# Antibody Fv variants against a Pirellulaceae BON domain-containing protein

The target is a BON domain-containing protein from Pirellulaceae.

Target sequence: MISSSMKDIRSRVVTALAASSNPRLRFIQVELDEEHENTVCLSGRVASFYQKQLAQELVRSIDSDVEVRNDLRVDDSTW

Starting Fv: VH: QVQLVQSGAEVKKPGASVKVSCKAFGYTFTGSIIHWVRQAPGQGLEWVGWIIPGFGYTNYAQKFQGRVTMTRDTSISTAYMELSRLRSDDTAVYYCARETPETLAFDIWGQGTMVTVSS VL: DIQMTQSPSSVSASVGDRVTIACRASESVDNYLNWYQQRPGKAPQLLIYAASTLQSGVPSRFSGSGSGTDFTLTINSLQPEDFATYYCQQSLDAPYTFGGGTKLEIK

The predicted pose of the binder on its target:
């Protein structure tokens, strides 16, 4: 069950990612997990593990009690 | 082939509204951001706003706040821009363009939709 | 808002000339600076992104340089098909503002 407070959290997360000083973060997709309450899912591609971790820290800065499923894939073609 | 295809030209009277569509082909619609840019006859490019298709999050240039609404239908990979309370200085070609994380630039543009506002 | 100022507003040049177009941002945009070419009656096309990276399919006579606030587009050995208007644009923060454009006319 997705609550209105979780929909508000999703909206705040999208806004924060879009406002990040790292422009690539605005392309991250943010979804709510219907089967795991209080969980935000991040998906998409980022350029580094730093960006993957930064996105997760951004969600936690909005609400430290929200669980984060971080499904971001690191597209590190320079490896 | 990656492309954006826009709806056809519109002629409107002052005070009316216009809704322009922009259909995406050949790529994952939710993996990019759709921007709207307009160009009055003989003038430069003016950014109108953006929509993030996955959530529908929008950001509008201040001069369009309150008159523009950007929406999308992800099931048909289509973005929309609606401009209300039209006036003659809204006469312009309206472009949609995609921004990708690889370039942080508008690498694919629609063909443009001419909107003419006249009495 | 970040203002983008282009100069010159127009330039006339001959085939084979080297043309340089300047773009200045009112505050640092790092390397988030793009260049577009717009031929008459056509949509803009991306030439350069990240200040200096050529988009796929763009001839090597085009080059971009600069970072922070001051940027340059250079066309070496101007060709007849380069008759167009050129715009810079910052893509760091919304609103994603464009320069006023530079119209390149071939003599």
């Amino acid at each position: 069950m997705i609550s209105s407070s979780m929909k508000d959290i999703r909206s705040r997360v999208v806004t924060a990612l879009a406002a990040s000083s790292n422009p690539r973060l605005r392309f991250i997709q943010v979804e709510l997990d219907e089967e795991h309450e209080n969980t935000v899912c991040l998906s998409g591609r980022v350029a580094s593990f730093y960006q993957k971790q930064l996105a997760q820290e951004l969600v936690r800065s909005i609400d430290s009690d929200v669980e984060v499923r971080n499904d971001l894939r690191v597209d590190d073609s320079t490896w | 082939q990656v492309q954006l295809v826009q709806s056809g030209a519109e002629v409107k009277k002052p005070g009316a509204s216009v809704k322009v569509s922009c259909k995406a082909f050949g790529y994952t619609f939710t993996g990019s951001i759709i921007h709207w840019v307009r160009q009055a006859p003989g003038q430069g490019l003016e950014w109108v706003g953006w929509i993030i298709p996955g959530f529908g999050y929008t950001n509008y240039a201040q001069k369009f706040q309150g008159r523009v609404t950007m929406t999308r239908d992800t099931s048909i990979s289509t973005a929309y821009m609606e401009l209300s309370r039209l006036r003659s200085d809204d006469t312009a070609v309206y472009y949609c363009a995609r921004e990708t994380p690889e370039t942080l630039a508008f690498d694919i543009w629609g063909q443009g939709t001419m909107v003419t506002v006249s009495s | 808002d970040i203002q983008m100022t282009q100069s010159p507003s127009s330039v006339s040049a001959s085939v084979g000339d080297r043309v340089t177009i300047a773009c200045r941002a009112s505050e640092s945009v790092d390397n988030y600076l793009n260049w577009y070419q717009q031929r008459p009656g056509k949509a803009p096309q991306l030439l350069i992104y990240a200040a200096s990276t050529l988009q796929s399919g763009v001839p090597s006579r085009f080059s971009g340089s600069g970072s922070g606030t001051d940027f340059t587009l250079t066309i070496n050995s101007l060709q007849p098909e380069d008759f167009a208007t050129y715009y810079c644009q910052q893509s760091l923060d919304a609103p994603y503002t464009f320069g006023g454009g530079t119209k390149l006319e071939i003599k």

All structures and effects described here, whether gains, losses or ties, are computed rather than measured.

## The heavy-chain loops

The first variant changes G to H at position H:54 in CDR-H2, where the glycine only grazes target R10. (H: and L: mark the binder's heavy and light chains, target residues have no prefix, and each chain is numbered sequentially.) The mutation is predicted to weaken binding, so the starting design remains the incumbent. No reliable binding mode emerges; the larger ring may lack room in this version of the loop.

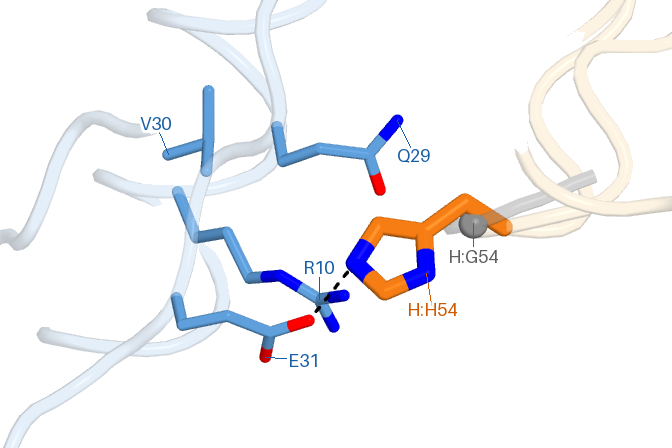
G to H at position H:54 near target R10, Q29, V30 and E31, with the old side chain in gray, the new one in orange and target residues in blue. Dashes in these pictures mark polar contacts in a single prediction; the description keeps to bonds found in a majority of the models.

In CDR-H1, G to D at position H:31 replaces a residue in marginal contact with target F27 and Q29. This variant is superior by the score and becomes the incumbent. The aspartate touches the same residues just as lightly, so the contacts do not explain the gain.

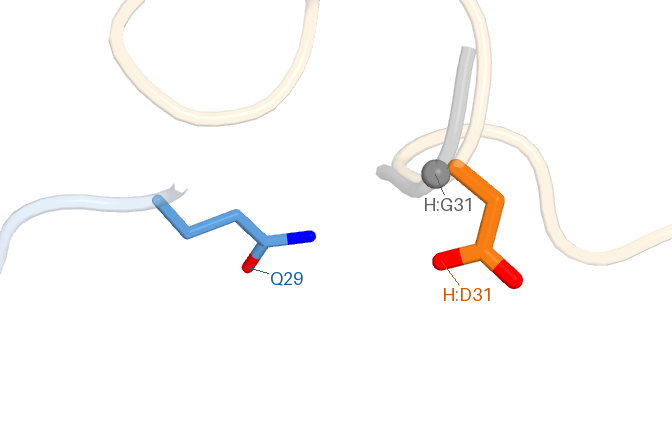
G to D at position H:31, beside target Q29.

The next variant pairs T to I at position H:30 with L to R at position H:104. H:T30 makes a backbone hydrogen bond with target Q29, while H:L104 in CDR-H3 rests against P23, R24 and F27. The pair is predicted to impair binding severely and is dropped. The complex cannot be modelled with confidence. A positive charge near R24 is a plausible cause, though this variant does not separate the mutations.

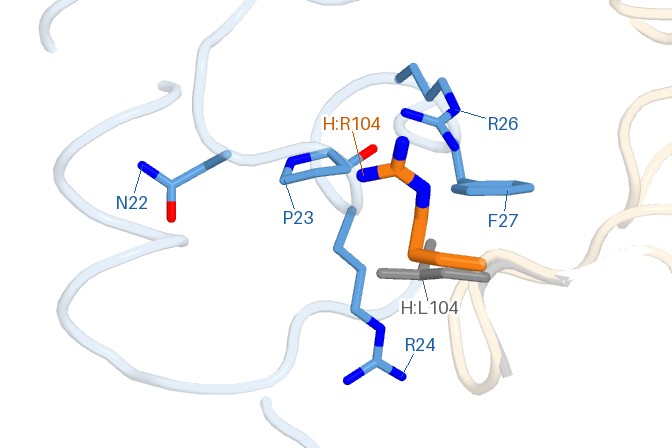
L to R at position H:104, overlaid on the incumbent's pose near target P23, R24, R26 and F27.

E to Y at position H:99 comes together with Y to F at position L:32. The glutamate forms a salt bridge with target R26 and lies against F27; the light-chain tyrosine contacts P23. The combination is expected to hurt greatly, and the incumbent stays. No dependable pose is found. Losing the charge that pairs with R26 may be responsible, but a role for the L:Y32 hydroxyl cannot be excluded.

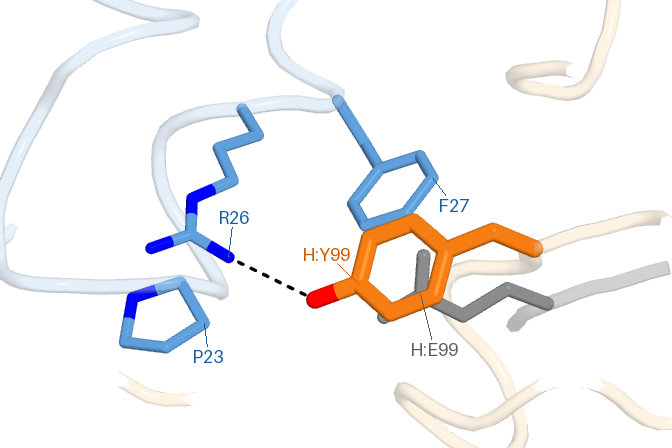
E to Y at position H:99, with target P23, R26 and F27.

T to Q at position H:100 alters a CDR-H3 residue that just brushes target F27. By the score the variant is far inferior, and it is set aside. Its placement on the target is uncertain. With so little direct contact at stake, the long polar side chain may instead disturb the loop that positions H:E99 and H:L104.

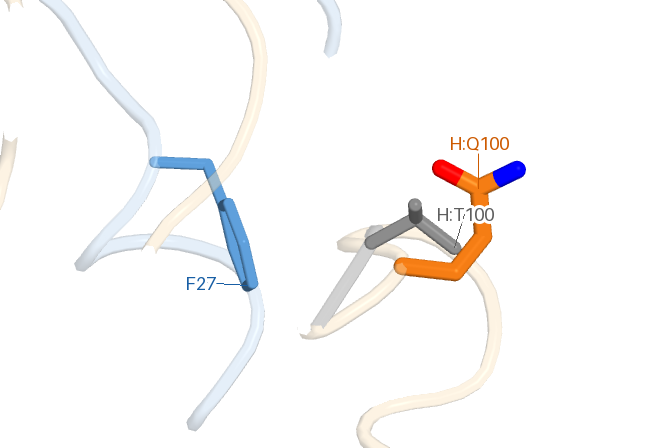
T to Q at position H:100, superimposed on the incumbent's pose beside target F27.

Another variant combines T to I at position H:30 with F to A at position H:55. The threonine has its backbone hydrogen bond to target Q29, and the phenylalanine lies along helix residues R10, S11 and V14. Together the mutations are predicted to strengthen binding, and both join H:D31 in the incumbent. H:I30 keeps the backbone bond, while H:A55 reaches only V14. Removing the bulky ring may let CDR-H2 settle more comfortably, although this comparison alone credits neither mutation.

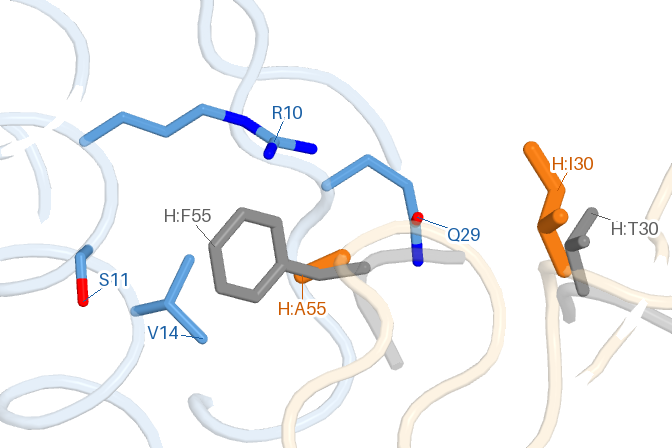
F to A at position H:55 and T to I at position H:30, with target R10, S11, V14 and Q29.

S to W at position H:32 enlarges a residue that makes only glancing contact with target F27. The mutation is predicted to weaken binding sharply and is not kept. There is no trustworthy model of the complex, but an indole probably needs more space than this part of CDR-H1 offers.

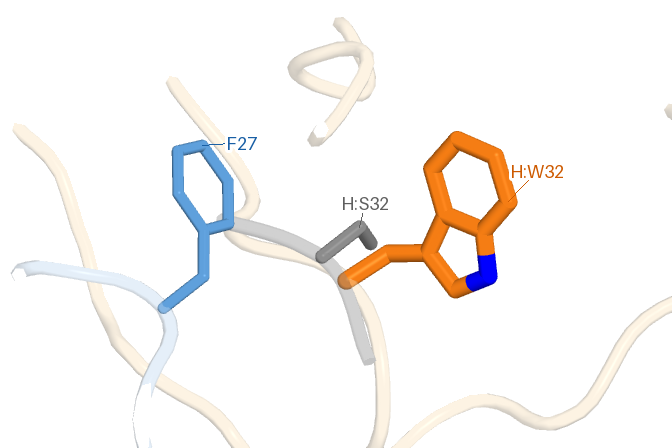
S to W at position H:32, placed on the incumbent's pose next to target F27.

## CDR-H2 and the target strand

G to H at position H:54 is now made in the incumbent carrying H:I30, H:D31 and H:A55, where the glycine lightly touches target R10 and Q29. Here the mutation is predicted to improve binding, and it is carried forward. H:H54 makes a backbone hydrogen bond with R10, lies against Q29 and V30, and hydrogen-bonds to the V30 backbone. H:D31 also gains a hydrogen bond to Q29. The same mutation is unfavorable in the starting design, so context matters: the smaller neighbor at H:55 plausibly makes room, though the CDR-H1 changes could also contribute.

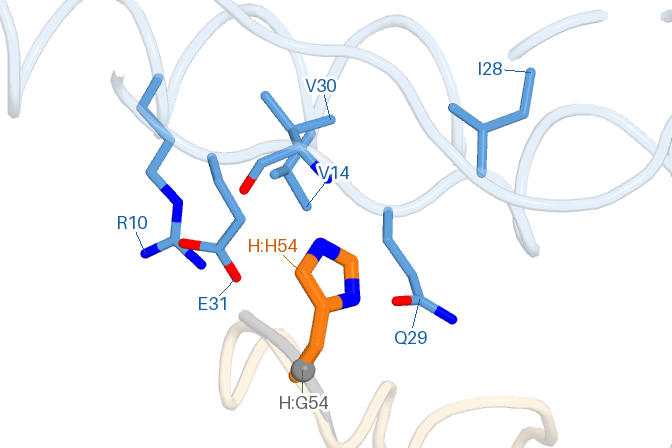
G to H at position H:54, among target R10, V14 and I28 through E31.

H to Y at position H:54 exchanges that histidine, with its links to target R10, Q29 and V30, for a larger aromatic residue. The change is expected to hurt, and histidine is retained. Tyrosine preserves the contacts with Q29 and V30, including the bond to the V30 backbone, but loses the bond to R10. Nearby, H:I30 no longer presses against Q29, H:A55 leaves V14, and H:Y57 trades T15 for S11. The larger ring appears to shift its neighbors.

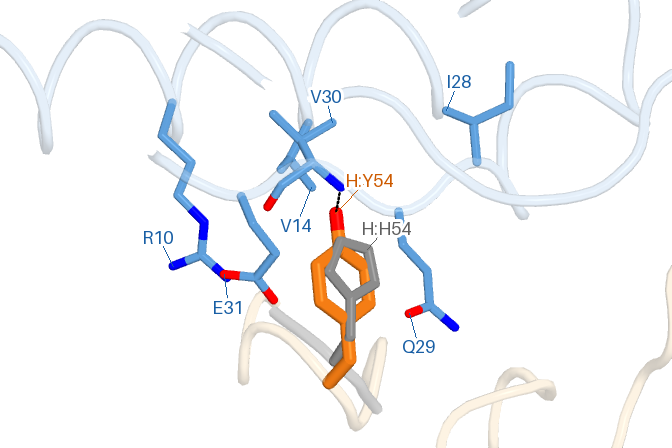
H to Y at position H:54, with target R10, V14, Q29 and V30.

## CDR-H3 and its surroundings

L to D at position H:104 puts a carboxylate where leucine nestles against target P23, R24 and F27. This is predicted to impair binding heavily, leaving the incumbent in place. The variant has no well-defined pose. Despite the nearby arginines, the site probably needs a nonpolar surface against the proline and phenylalanine rings, which also fits the variant containing H:R104.

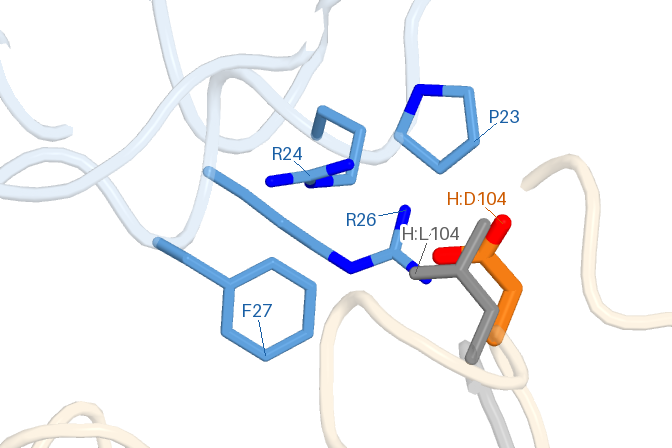
L to D at position H:104, facing target P23, R24, R26 and F27.

D to L at position H:31 is combined with T to Y at position H:100. The aspartate hydrogen-bonds to target Q29, and the threonine skims F27. The result is far inferior by the score, and neither mutation is adopted. No convincing complex is obtained. Leucine cannot supply a side-chain hydrogen bond and tyrosine may crowd CDR-H3, so either could contribute.

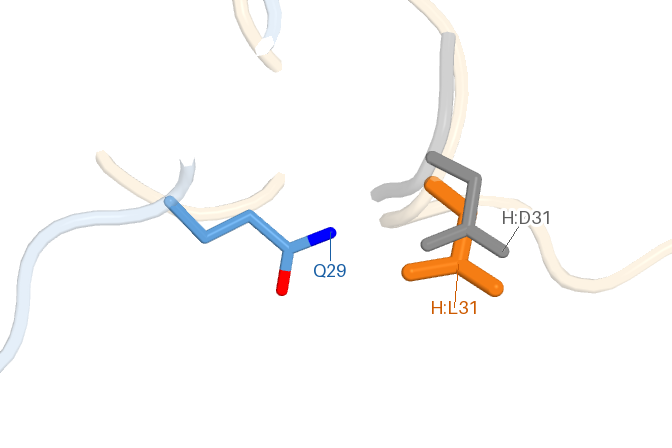
D to L at position H:31, overlaid on the incumbent's pose beside target Q29.

T to L at position H:100 changes the same threonine at the edge of target F27, this time alone. Predicted binding is essentially unchanged, and the incumbent keeps threonine. Leucine touches F27 just as faintly, while H:E102 gains contact with target W79. Since leucine and glutamine are similar in size, the earlier penalty for glutamine may reflect polarity or shape more than bulk.

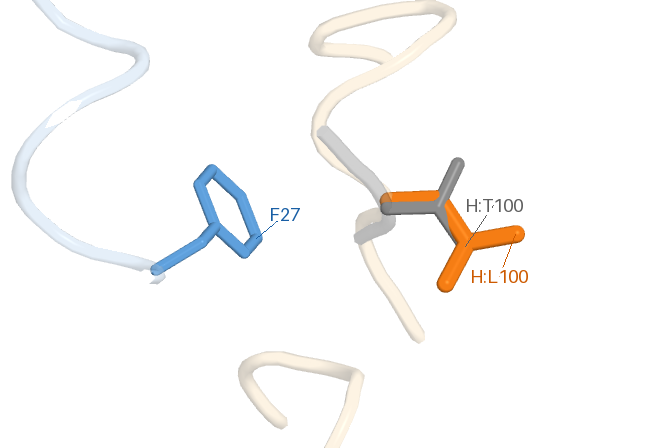
T to L at position H:100, next to target F27.

## The light-chain loops

A to V at position L:50 modifies a CDR-L2 residue with no persistent target contact. The variant is about level with the incumbent by the score and is not retained. Valine only just reaches target R24, probably too peripheral a contact to matter.

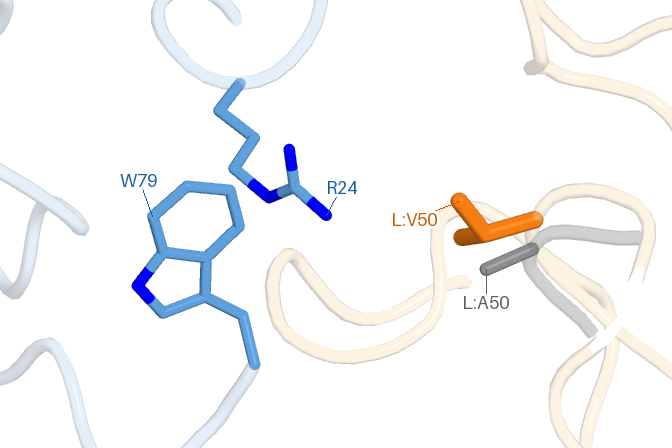
A to V at position L:50, with target R24 and W79.

In CDR-L3, Y to F at position L:96 removes the hydroxyl from a tyrosine that both hydrogen-bonds to target R26 and lies against it. The mutation is expected to help and enters the incumbent. Phenylalanine maintains the ring contact, and L:L92 gains a backbone hydrogen bond to R26. Without the hydroxyl, the arginine may be free to settle more favorably against the loop backbone.

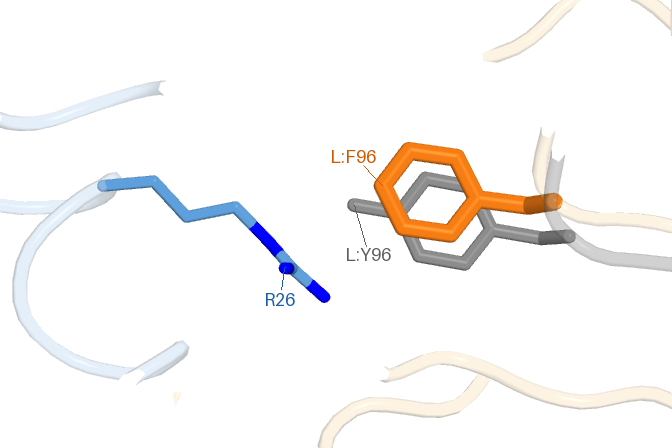
Y to F at position L:96, beside target R26.

## CDR-H1 and CDR-H2 along the strand and helix

I to T at position H:30 restores the starting residue where isoleucine rests on target Q29 and makes a backbone hydrogen bond with it. The predicted effect is neutral, and H:I30 stays. Threonine loses the close packing but keeps the bond, which needs no particular side chain. This suggests that H:A55 accounts for the earlier paired gain, although the background now differs.

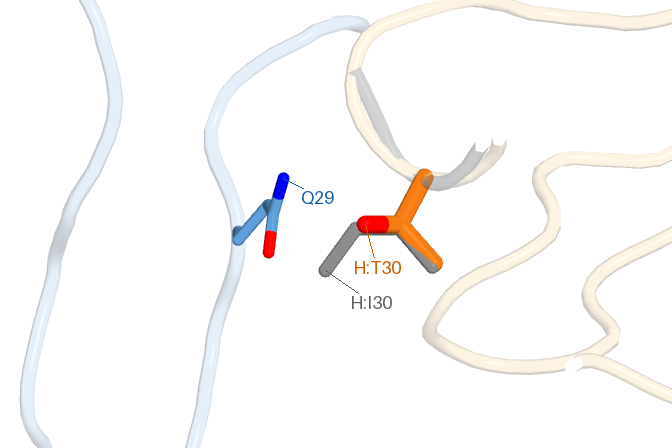
I to T at position H:30, beside target Q29.

H to Y at position H:54 is next paired with Y to L at position H:57. The histidine engages target R10, Q29 and V30, and H:Y57 covers V14, T15 and A18 on the helix. The pair is predicted to weaken binding and is discarded. H:Y54 contacts Q29 and V30 and bonds to the backbones of I28 and V30, but loses R10; H:L57 reaches only V14. H:P101 gains packing against R24, whereas packing is lost between H:I30 and Q29, H:W50 and R26, and H:A55 and V14. Thinner coverage of the helix may contribute, but H:Y54 is already unfavorable alone, so the leucine's share is unknown.

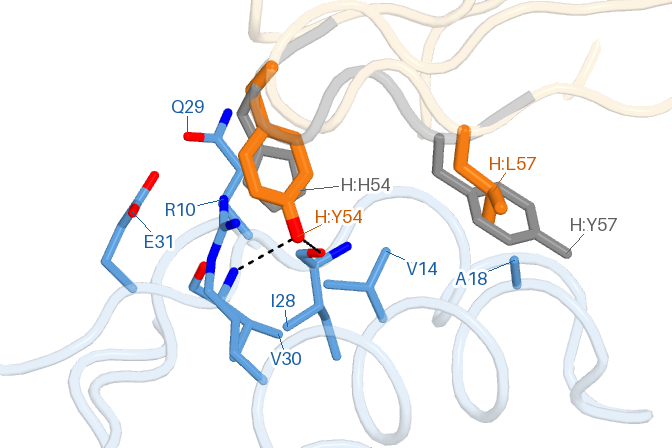
H to Y at position H:54 and Y to L at position H:57, with target R10, V14, A18 and I28 through E31.

## Around target R26

S to W at position L:91 accompanies L to D at position L:92. Both original residues make backbone hydrogen bonds to target R26, and the leucine also contacts P23. The variant is markedly inferior by the score, so the incumbent stands. L:W91 merely grazes R26, L:D92 has no lasting target contact, and L:F96 loses its contact with R26. Added bulk, lost nonpolar surface or both likely disrupt the arginine's seat on CDR-L3.

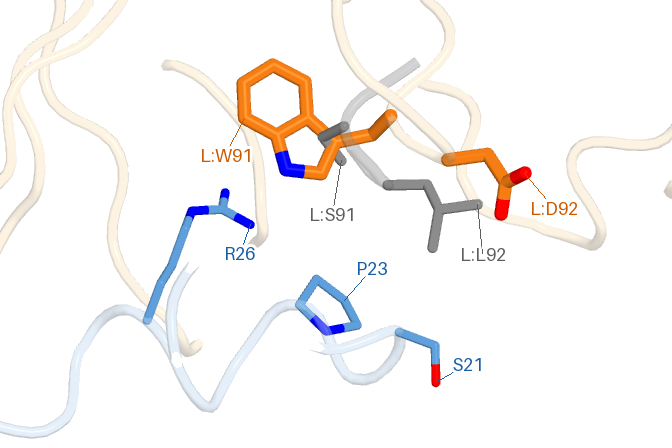
S to W at position L:91 and L to D at position L:92, near target S21, P23 and R26.

E to G at position H:99 removes the side chain that forms a salt bridge with target R26 and leans on F27. The mutation is predicted to impair binding greatly and is not adopted. No reliable pose results. Glycine could also loosen the loop, but the loss of the carboxylate is the simplest explanation shared with the variant containing H:Y99.

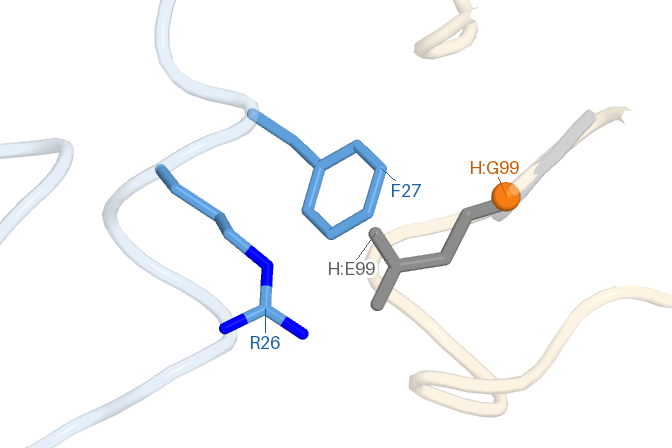
E to G at position H:99, superimposed on the incumbent's pose with target R26 and F27.

## The whole interface

The best design overall is: VH: QVQLVQSGAEVKKPGASVKVSCKAFGYTFIDSIIHWVRQAPGQGLEWVGWIIPHAGYTNYAQKFQGRVTMTRDTSISTAYMELSRLRSDDTAVYYCARETPETLAFDIWGQGTMVTVSS VL: DIQMTQSPSSVSASVGDRVTIACRASESVDNYLNWYQQRPGKAPQLLIYAASTLQSGVPSRFSGSGSGTDFTLTINSLQPEDFATYYCQQSLDAPFTFGGGTKLEIK

It differs from the start by H:I30, H:D31, H:H54, H:A55 and L:F96. It is far superior to the start by the score, and its interface is predicted with confidence.

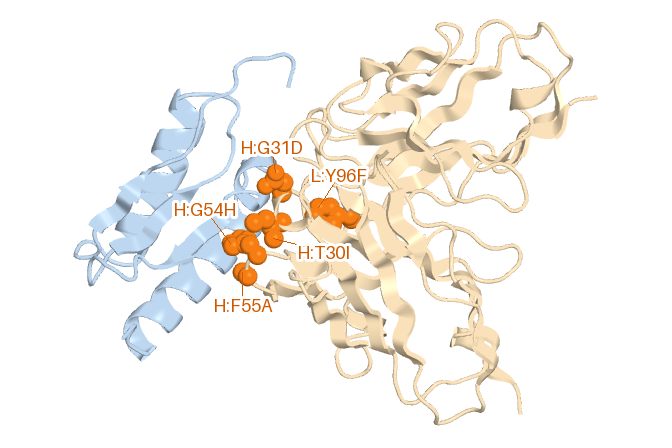
The final complex, with the target in pale blue, the binder in pale orange and side chains that differ from the start as orange spheres.

The predictions favor a binder that surrounds target R26 and covers the nonpolar surface beside it. This means an acidic side chain at H:99, backbone hydrogen bonds from L:S91 and L:L92, and phenylalanine in preference to tyrosine at L:96. A hydrophobic residue at H:104 suits P23 and F27. In the final model H:I33, H:W50, H:P101 and L:Y32 extend this coverage and H:E102 forms a salt bridge with target R45, though none of these is tested individually.

Along the target strand and helix, the predictions favor aspartate at H:31 near Q29, and histidine at H:54 with a small neighbor at H:55. The aromatic H:Y57 spans V14, T15 and A18. There is some latitude at H:30 (threonine or isoleucine), H:100 (threonine or leucine) and L:50 (alanine or valine).

The predictions argue against removing the H:99 carboxylate, placing a charge at H:104, or introducing tryptophan at H:32, glutamine at H:100 or tyrosine at H:54. They also disfavor H:L31 combined with H:Y100, and L:W91 combined with L:D92.